# Designing a minibinder against a Streptomyces recombinase domain

The target is a resolvase/invertase-type recombinase catalytic domain-containing protein from Streptomyces.

Target sequence: MNGDVMAPLVFIYDRCASRNHRDLDMRLVGCHTYVDRMGWALAGRSPWRDLGPDALSTHRPALATMAEAMQEAAGHREVLCLVHTWGRLATDETHRLVLQQRIIEAGGYTLTTFGESDRHTLRAVLVGRGT

Starting binder: MSMKEFKERAWDAVSDLVDENGVSEDATDAILLAVASIAKSSDIIDSVLGLMAQVVLPENVEEVRRRFLKAVQ

Computed backbone of the complex, before any changes:
């Protein structure tokens, strides 16, 4: 048994542009349940939420703050961003890939509550990253 | 009416209409993005109504149109 391996630190992210937060709240319950089932550690400020127009902006202020916290932790342990589905990052594929890259640049990767991950797909890209 | 006020009214109207018509969250994002990103009010109206017509039941299209246009007049 390798005693130096710690459980990953999970950063839960979601967004909701509309005023109706019923689905957002249910997705966040699902993300928390997933973390509990896996026995992983939850970052203390989770969840990060972009609401209203921020949910659609290129800046995503809550995601940006989350990435800063991920970067701080990534030097010491495995970090990952947990979302319910890929669409929670962005509906548009091009924008979604940009946001996934921001998480990779912070030292982490993205996982969905359905077990889908960009960990293995984006590994080769990390080798080529200039900044 | 200022563009800022127009966009606020459009945003609120879209939010209500998508909730009432059970529009998916992905489609909702696309419609609200049109409100946020398009500069000209007539183009916003055309885009919102066009997208809504694709996602609401056909029998509700005219009521959706009527309510949206009333909200942004």
């Amino acid at each position: 048994m390798n005693g130096d391996v710690m459980a990953p630190l999970v950063f839960i992210y979601d967004r909701c542009a509309s005023r109706n937060h019923r689905d957002l709240d249910m997705r966040l319950v699902g993300c928390h349940t997933y973390v509990d089932r896996m026995g992983w550690a939850l970052a203390g400020r989770s969840p990060w939420r972009d609401l209203g127009p921020d949910a659609l902006s290129t800046h995503r202020p809550a995601l940006a703050t989350m990435a800063e916290a991920m970067q701080e932790a990534a030097g010491h342990r495995e970090v990952l961003c947990l979302v319910h589905t890929w669409g929670r990052l962005a509906t548009d594929e091009t924008h979604r890939l940009v946001l996934q890259q921001r998480i990779i640049e912070a030292g982490g990767y993205t996982l969905t509550t359905f077990g889908e991950s960009d960990r293995h797909t984006l590994r080769a890209v990390l080798v080529g990253r200039g900044t | 009416m200022s563009m800022k006020e127009f966009k606020e009214r459009a945003w609120d109207a879209v939010s209500d209409l998508v909730d009432e018509n059970g529009v998916s969250e992905d489609a909702t994002d696309a419609i609200l993005l049109a409100v946020a990103s398009i500069a000209k009010s007539s183009d916003i109206i055309d885009s919102v109504l066009g997208l809504m017509a694709q996602v609401v039941l056909p029998e509700n299209v005219e009521e959706v149109r009527r309510r949206f246009l009333k909200a942004v007049q």

Every structure and outcome here comes from a computer prediction, and none has been measured in the laboratory.

## Helix 3 and the end of helix 2

Problem: What does Gly50Glu, in the binder's third helix, do to the starting design?

Solution: The mutant comes out behind in the prediction, with no reliable placement on the target. Gly50 has no lasting contact with the target, so the contacts do not explain the loss.

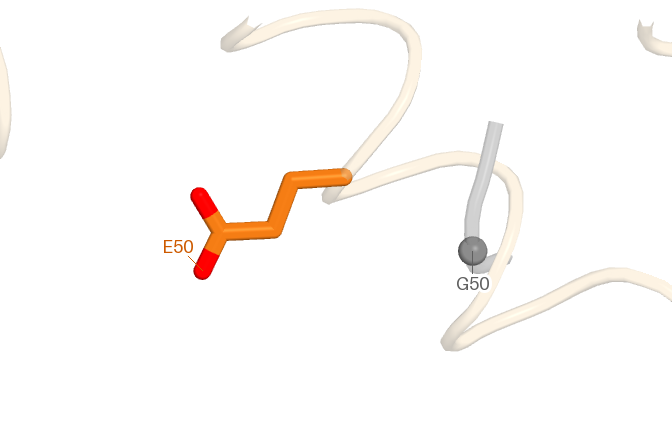
Gly50Glu overlaid on the earlier pose, with no target residue near enough to draw; close-ups show old side chains in gray, new ones in orange and target residues in blue. The close-ups each come from a single predicted structure, whose polar contacts are dashed; the discussion ignores those that don't recur across predictions.

Problem: How does Ala36Lys, in binder helix 2, compare with the start?

Solution: It comes out ahead in the prediction and becomes the best design so far. Alanine makes no steady contact, whereas lysine lies against the target's Pro53, Leu56 and Ser57. No salt bridge appears, so the benefit probably comes from reach: lysine's long hydrocarbon stem can cover a surface that a methyl group cannot.

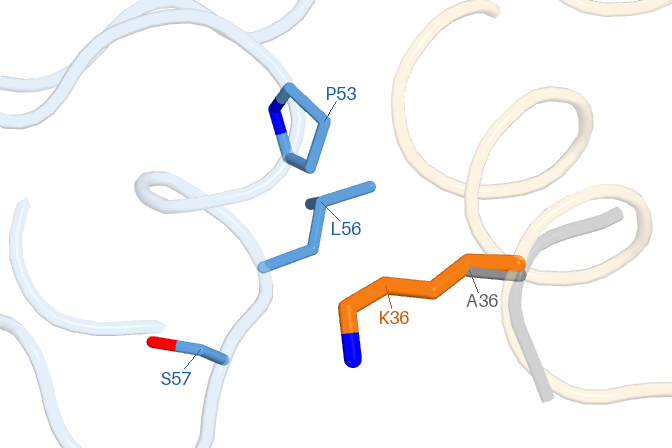
Ala36Lys with target Pro53, Leu56 and Ser57.

## The center of the interface

Problem: With Lys36 in place, what follows from Trp11Leu in binder helix 1?

Solution: The prediction puts this mutant far behind. Tryptophan spreads its rings over the target's Ala17, Gly52, Pro53 and Leu56, and with leucine the complex becomes uncertain. Both side chains are hydrophobic, which suggests that this patch also needs a broad, flat partner.

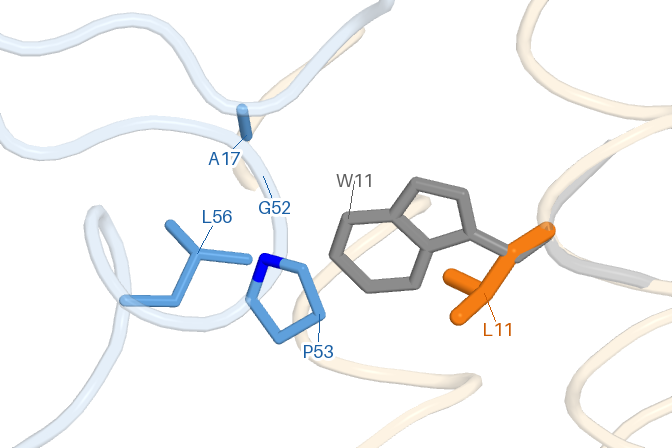
Trp11Leu overlaid on the earlier pose, with target Ala17, Gly52, Pro53 and Leu56.

Problem: How does the design respond to Asp29Met in binder helix 2?

Solution: It falls far behind in the prediction. Aspartate forms salt bridges with the target's Arg15 and Arg88 while touching Leu56. Methionine yields no dependable pose. It could suit a leucine neighbor, but it is longer and uncharged, and probably fits poorly beside the arginines.

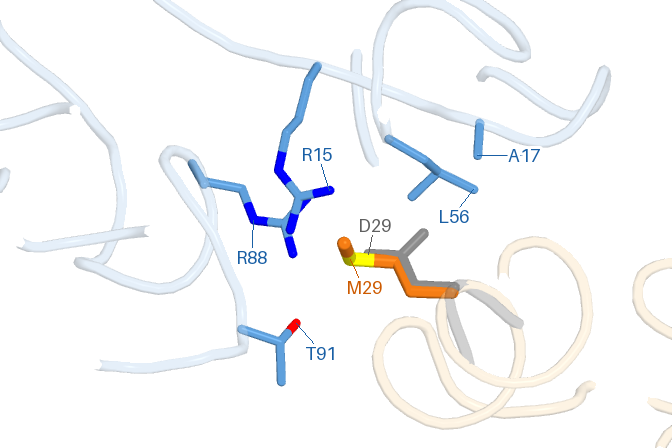
Asp29Met overlaid on the earlier pose, with target Arg15, Leu56 and Arg88.

Problem: One turn along the same helix, what is the effect of Leu32Arg?

Solution: This mutant comes out far behind in the prediction. Leucine rests on Ala17 and Ser18 in a target loop, while arginine leaves the binder's position unresolved. A long, positive side chain is plausibly hard to accommodate against these small residues, especially in a loop that carries its own Arg19.

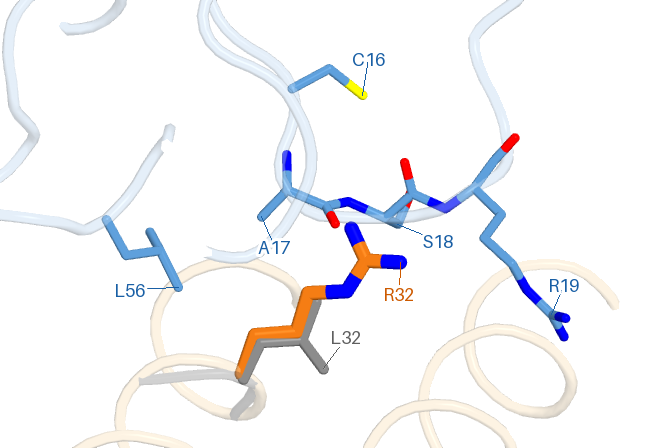
Leu32Arg overlaid on the earlier pose, with target Ala17, Ser18 and Arg19.

Problem: What happens with Leu17Phe/Asp29Glu, which changes binder helices 1 and 2 together?

Solution: The pair lands far behind in the prediction, and no convincing complex forms. Binder Leu17 has no regular target contact, while Asp29 pairs with target Arg15 and Arg88. Glutamate keeps the charge but extends it by a carbon, and phenylalanine adds bulk. This mutant alone cannot tell us which matters.

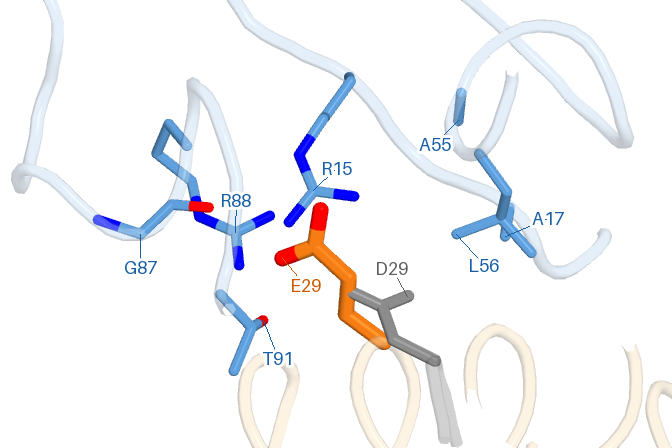
Asp29Glu from the double mutant, overlaid on the earlier pose, with target Arg15, Leu56 and Arg88.

Problem: And what about Asp29Gln alone?

Solution: In the prediction it comes out far behind, without a trustworthy pose. Glutamine can form hydrogen bonds, but it lacks the charge behind aspartate's salt bridges to target Arg15 and Arg88, and it is longer. Polarity by itself appears insufficient.

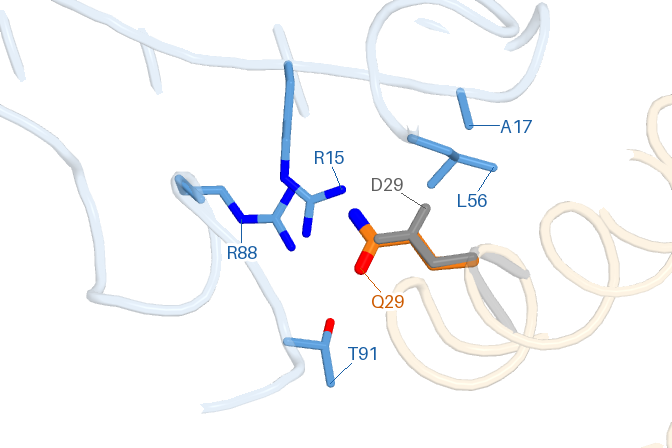
Asp29Gln overlaid on the earlier pose, with target Arg15, Leu56 and Arg88.

## Around the target's Ala17 to Asn20 loop

Problem: Where does Asp19Glu/Leu32Val, in binder helices 1 and 2, leave the design?

Solution: It ends up far behind in the prediction, with its placement in doubt. Binder Asp19 rests against and hydrogen-bonds to target Asn20, and forms a salt bridge with Arg22. Glutamate may overshoot these partners, while valine may be too short to replace leucine against target Ala17 and Ser18. Either swap could be responsible.

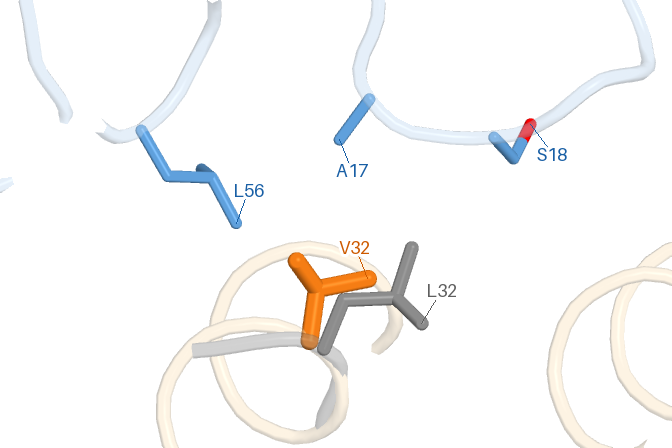
Leu32Val from the double mutant, overlaid on the earlier pose, with target Ala17, Ser18 and Leu56.

Problem: How does Val18Thr/Asp19Asn, at adjacent positions in binder helix 1, fare?

Solution: It comes out far ahead in the prediction, and both swaps join Lys36 in the best design so far. Position 18 makes no steady target contact before or after. Asn19 keeps aspartate's contacts with target Asn20 and trades the salt bridge to Arg22 for a hydrogen bond. Nearby, binder Ser15 gains contact with target Ser18 and a hydrogen bond to the backbone of target Arg19.

Asparagine is about the size of aspartate but can donate hydrogen bonds as well as accept them, which may help the helix settle against the loop. Because the swaps arrive together, neither can claim the gain.

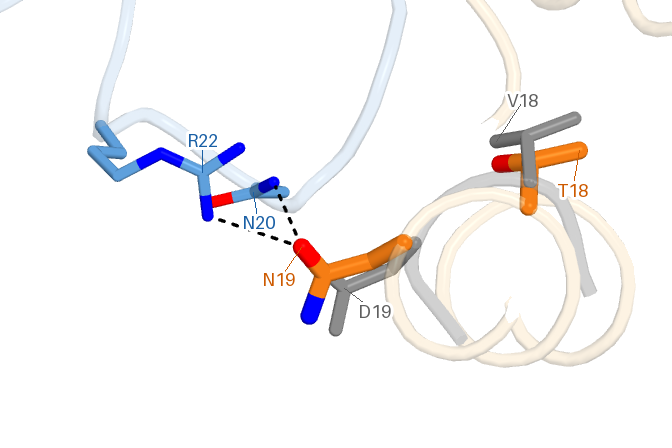
Val18Thr/Asp19Asn with target Asn20 and Arg22.

Problem: Starting from this design, what does Trp11Gln/Leu32Trp do across binder helices 1 and 2?

Solution: The prediction places it far behind and cannot settle on a complex. At this stage Trp11 covers target Ala17, Gly52 and Pro53 and hydrogen-bonds to the Ala17 backbone. Glutamine gives up that ring surface, while tryptophan at 32 may crowd target Ala17 and Ser18, where leucine fits. Their separate effects are unknown.

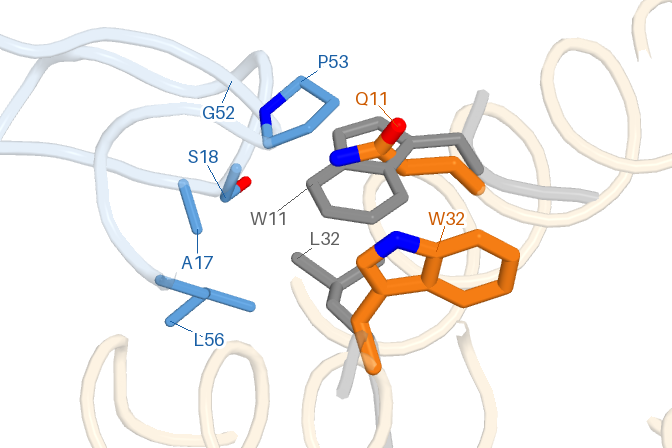
Trp11Gln/Leu32Trp overlaid on the earlier pose, with target Ala17, Ser18, Gly52, Pro53 and Leu56.

## Along helix 2

Problem: What comes of Glu25Arg/Leu33Arg, both in binder helix 2?

Solution: This mutant trails far behind in the prediction and has no credible pose. Glu25 forms salt bridges with target Arg27 and Arg88, despite lying near the like-charged Asp23, and Leu33 leans on target Leu56. Arginine at 25 would face positive neighbors, and arginine at 33 would bring charge to a hydrophobic contact. Both are plausible causes.

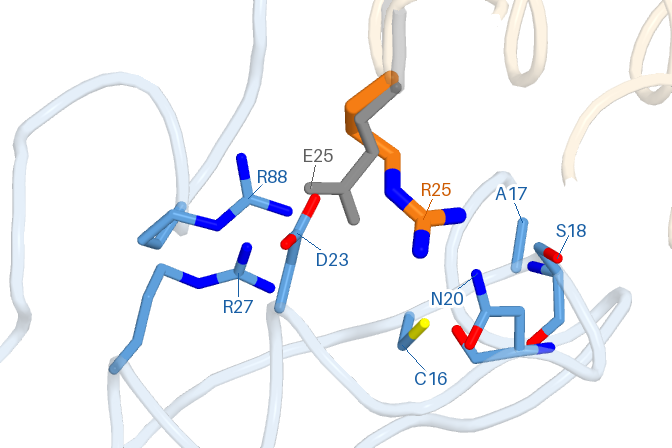
Glu25Arg from the double mutant, overlaid on the earlier pose, with target Asp23, Arg27 and Arg88.

## Outside the contact surface

Problem: What does Gly50Glu in helix 3 do now that the binder carries Thr18, Asn19 and Lys36?

Solution: It comes out ahead in the prediction and is kept in the best design so far. Neither residue at 50 holds a target contact. Elsewhere, binder Ser15 stops packing against target Arg19, and binder Asn19 loses its hydrogen bond to target Arg22, so the contacts do not account for the gain.

Glutamate generally favors a helix more than glycine does. Yet the same swap sets the starting design back, so any such benefit seems to depend on the rest of the sequence.

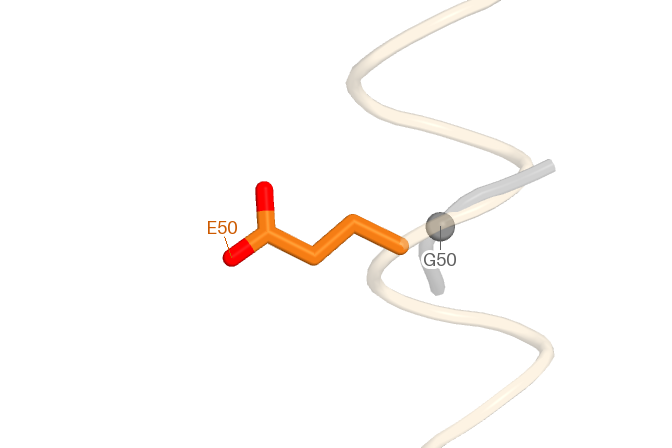
Gly50Glu, with no target residue near enough to draw.

Problem: How much does Glu63Asp, in binder helix 4, change things?

Solution: The mutant comes out about level in the prediction and is not kept. Neither side chain engages the target steadily, and the charge is preserved, so shortening it probably matters little.

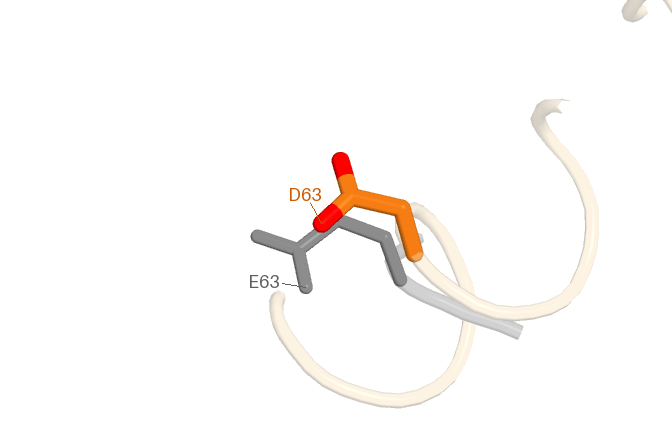
Glu63Asp, with no target residue close enough to show.

## Facing the target's Arg15

Problem: What does Asp29Glu do as a single swap in the best design so far?

Solution: It comes out far behind in the prediction. Glutamate retains aspartate's salt bridge to target Arg15 and its contact with Leu56. Binder Trp11 gains contact with that leucine too, but binder Asp26 loses its hydrogen bond to target Thr91.

These small changes do not fully explain so large a drop. The extra carbon may nudge helix 2 out of position. Methionine and glutamine are also longer than aspartate, so length could be a problem for all three.

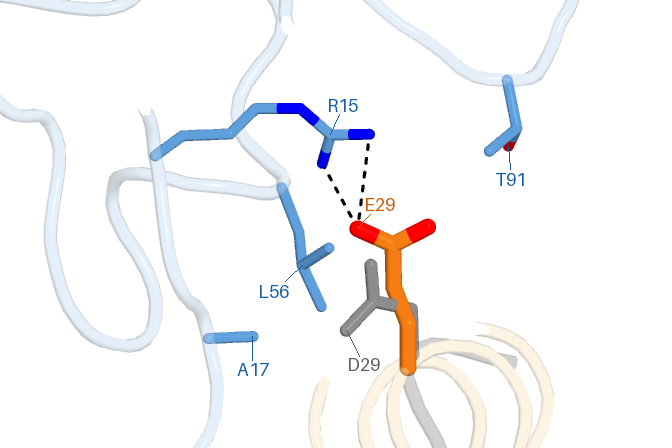
Asp29Glu with target Arg15, Ala17, Leu56 and Thr91.

## Helices 3 and 1

Problem: What is the effect of Ser41Pro in binder helix 3?

Solution: The prediction leaves it roughly even, and Ser41 stays. Neither residue has a persistent target contact, though binder Ser15 regains its packing against target Arg19. Proline often disrupts helices, but it is generally tolerated near their beginnings, which may apply here.

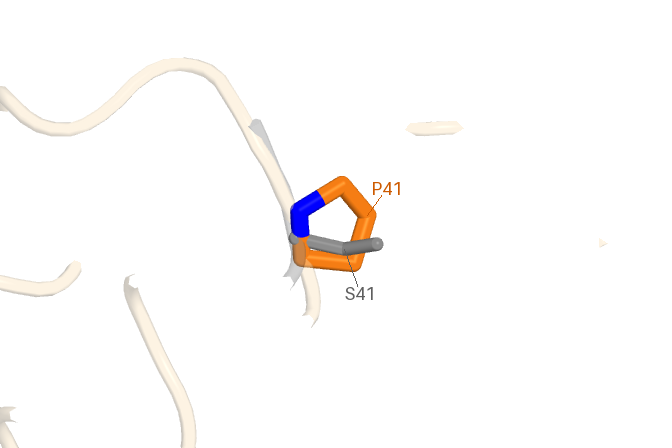
Ser41Pro, with no target residue within drawing range.

Problem: How does Trp11Ile, in binder helix 1, compare?

Solution: It comes out far behind in the prediction, with no reliable arrangement of the complex. Isoleucine has neither the rings that cover target Ala17, Gly52 and Pro53 nor a side-chain donor for the hydrogen bond to the Ala17 backbone. As with leucine, hydrophobic character alone seems inadequate.

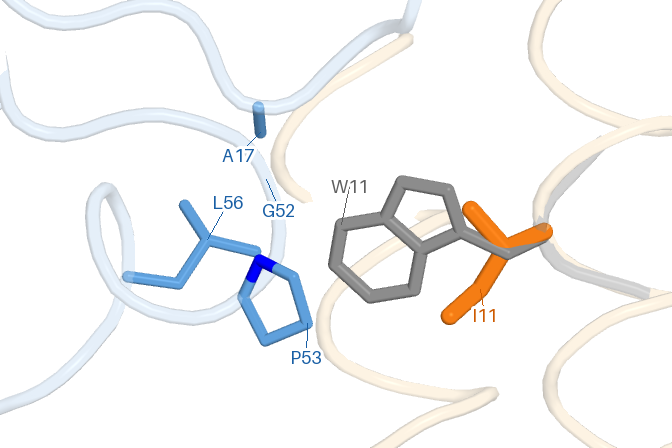
Trp11Ile overlaid on the earlier pose, with target Ala17, Gly52, Pro53 and Leu56.

## What this target wants from a binder

The best design overall carries Val18Thr/Asp19Asn/Ala36Lys/Gly50Glu. It comes out far ahead of the start in the prediction, and its interface is modelled with confidence.

Final binder: MSMKEFKERAWDAVSDLTNENGVSEDATDAILLAVKSIAKSSDIIDSVLELMAQVVLPENVEEVRRRFLKAVQ

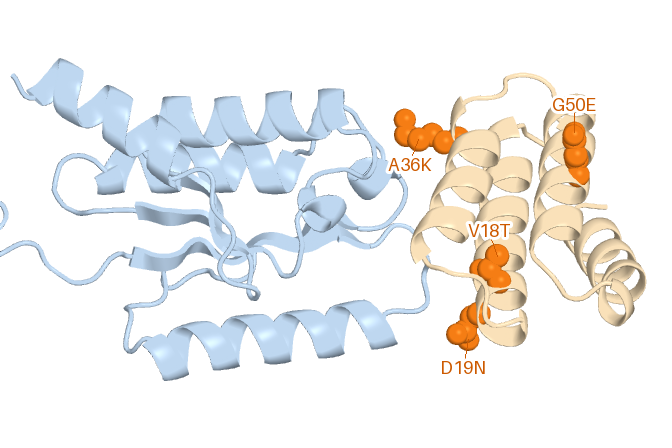
The final complex, with the target in pale blue, the binder in pale orange and side chains that differ from the start as orange spheres.

Binder helices 1 and 2 carry the interface. On helix 1, the predictions favor a broad aromatic side chain, Trp11, over target Ala17, Gly52 and Pro53. Binder Asp12 and Asp16 pair with target Arg19, and binder Ser15 hydrogen-bonds to its backbone, though these positions are untested. Asn19, facing target Asn20, is favored in combination with Thr18.

On helix 2, the predictions favor a short acid, Asp29, against target Arg15, and a medium-sized hydrophobic residue, Leu32, against target Ala17 and Ser18. Binder Glu25 meets target Arg27 and Arg88, Asp26 hydrogen-bonds to target Thr91, and Leu33 rests on target Leu56. The long Lys36 reaches target Pro53. Away from the interface, Glu50 helps only in the later sequence.

The predictions argue against smaller aliphatic residues at binder position 11, longer side chains at 29 even when the charge is kept, arginine at 32, and arginines at 25 and 33 together.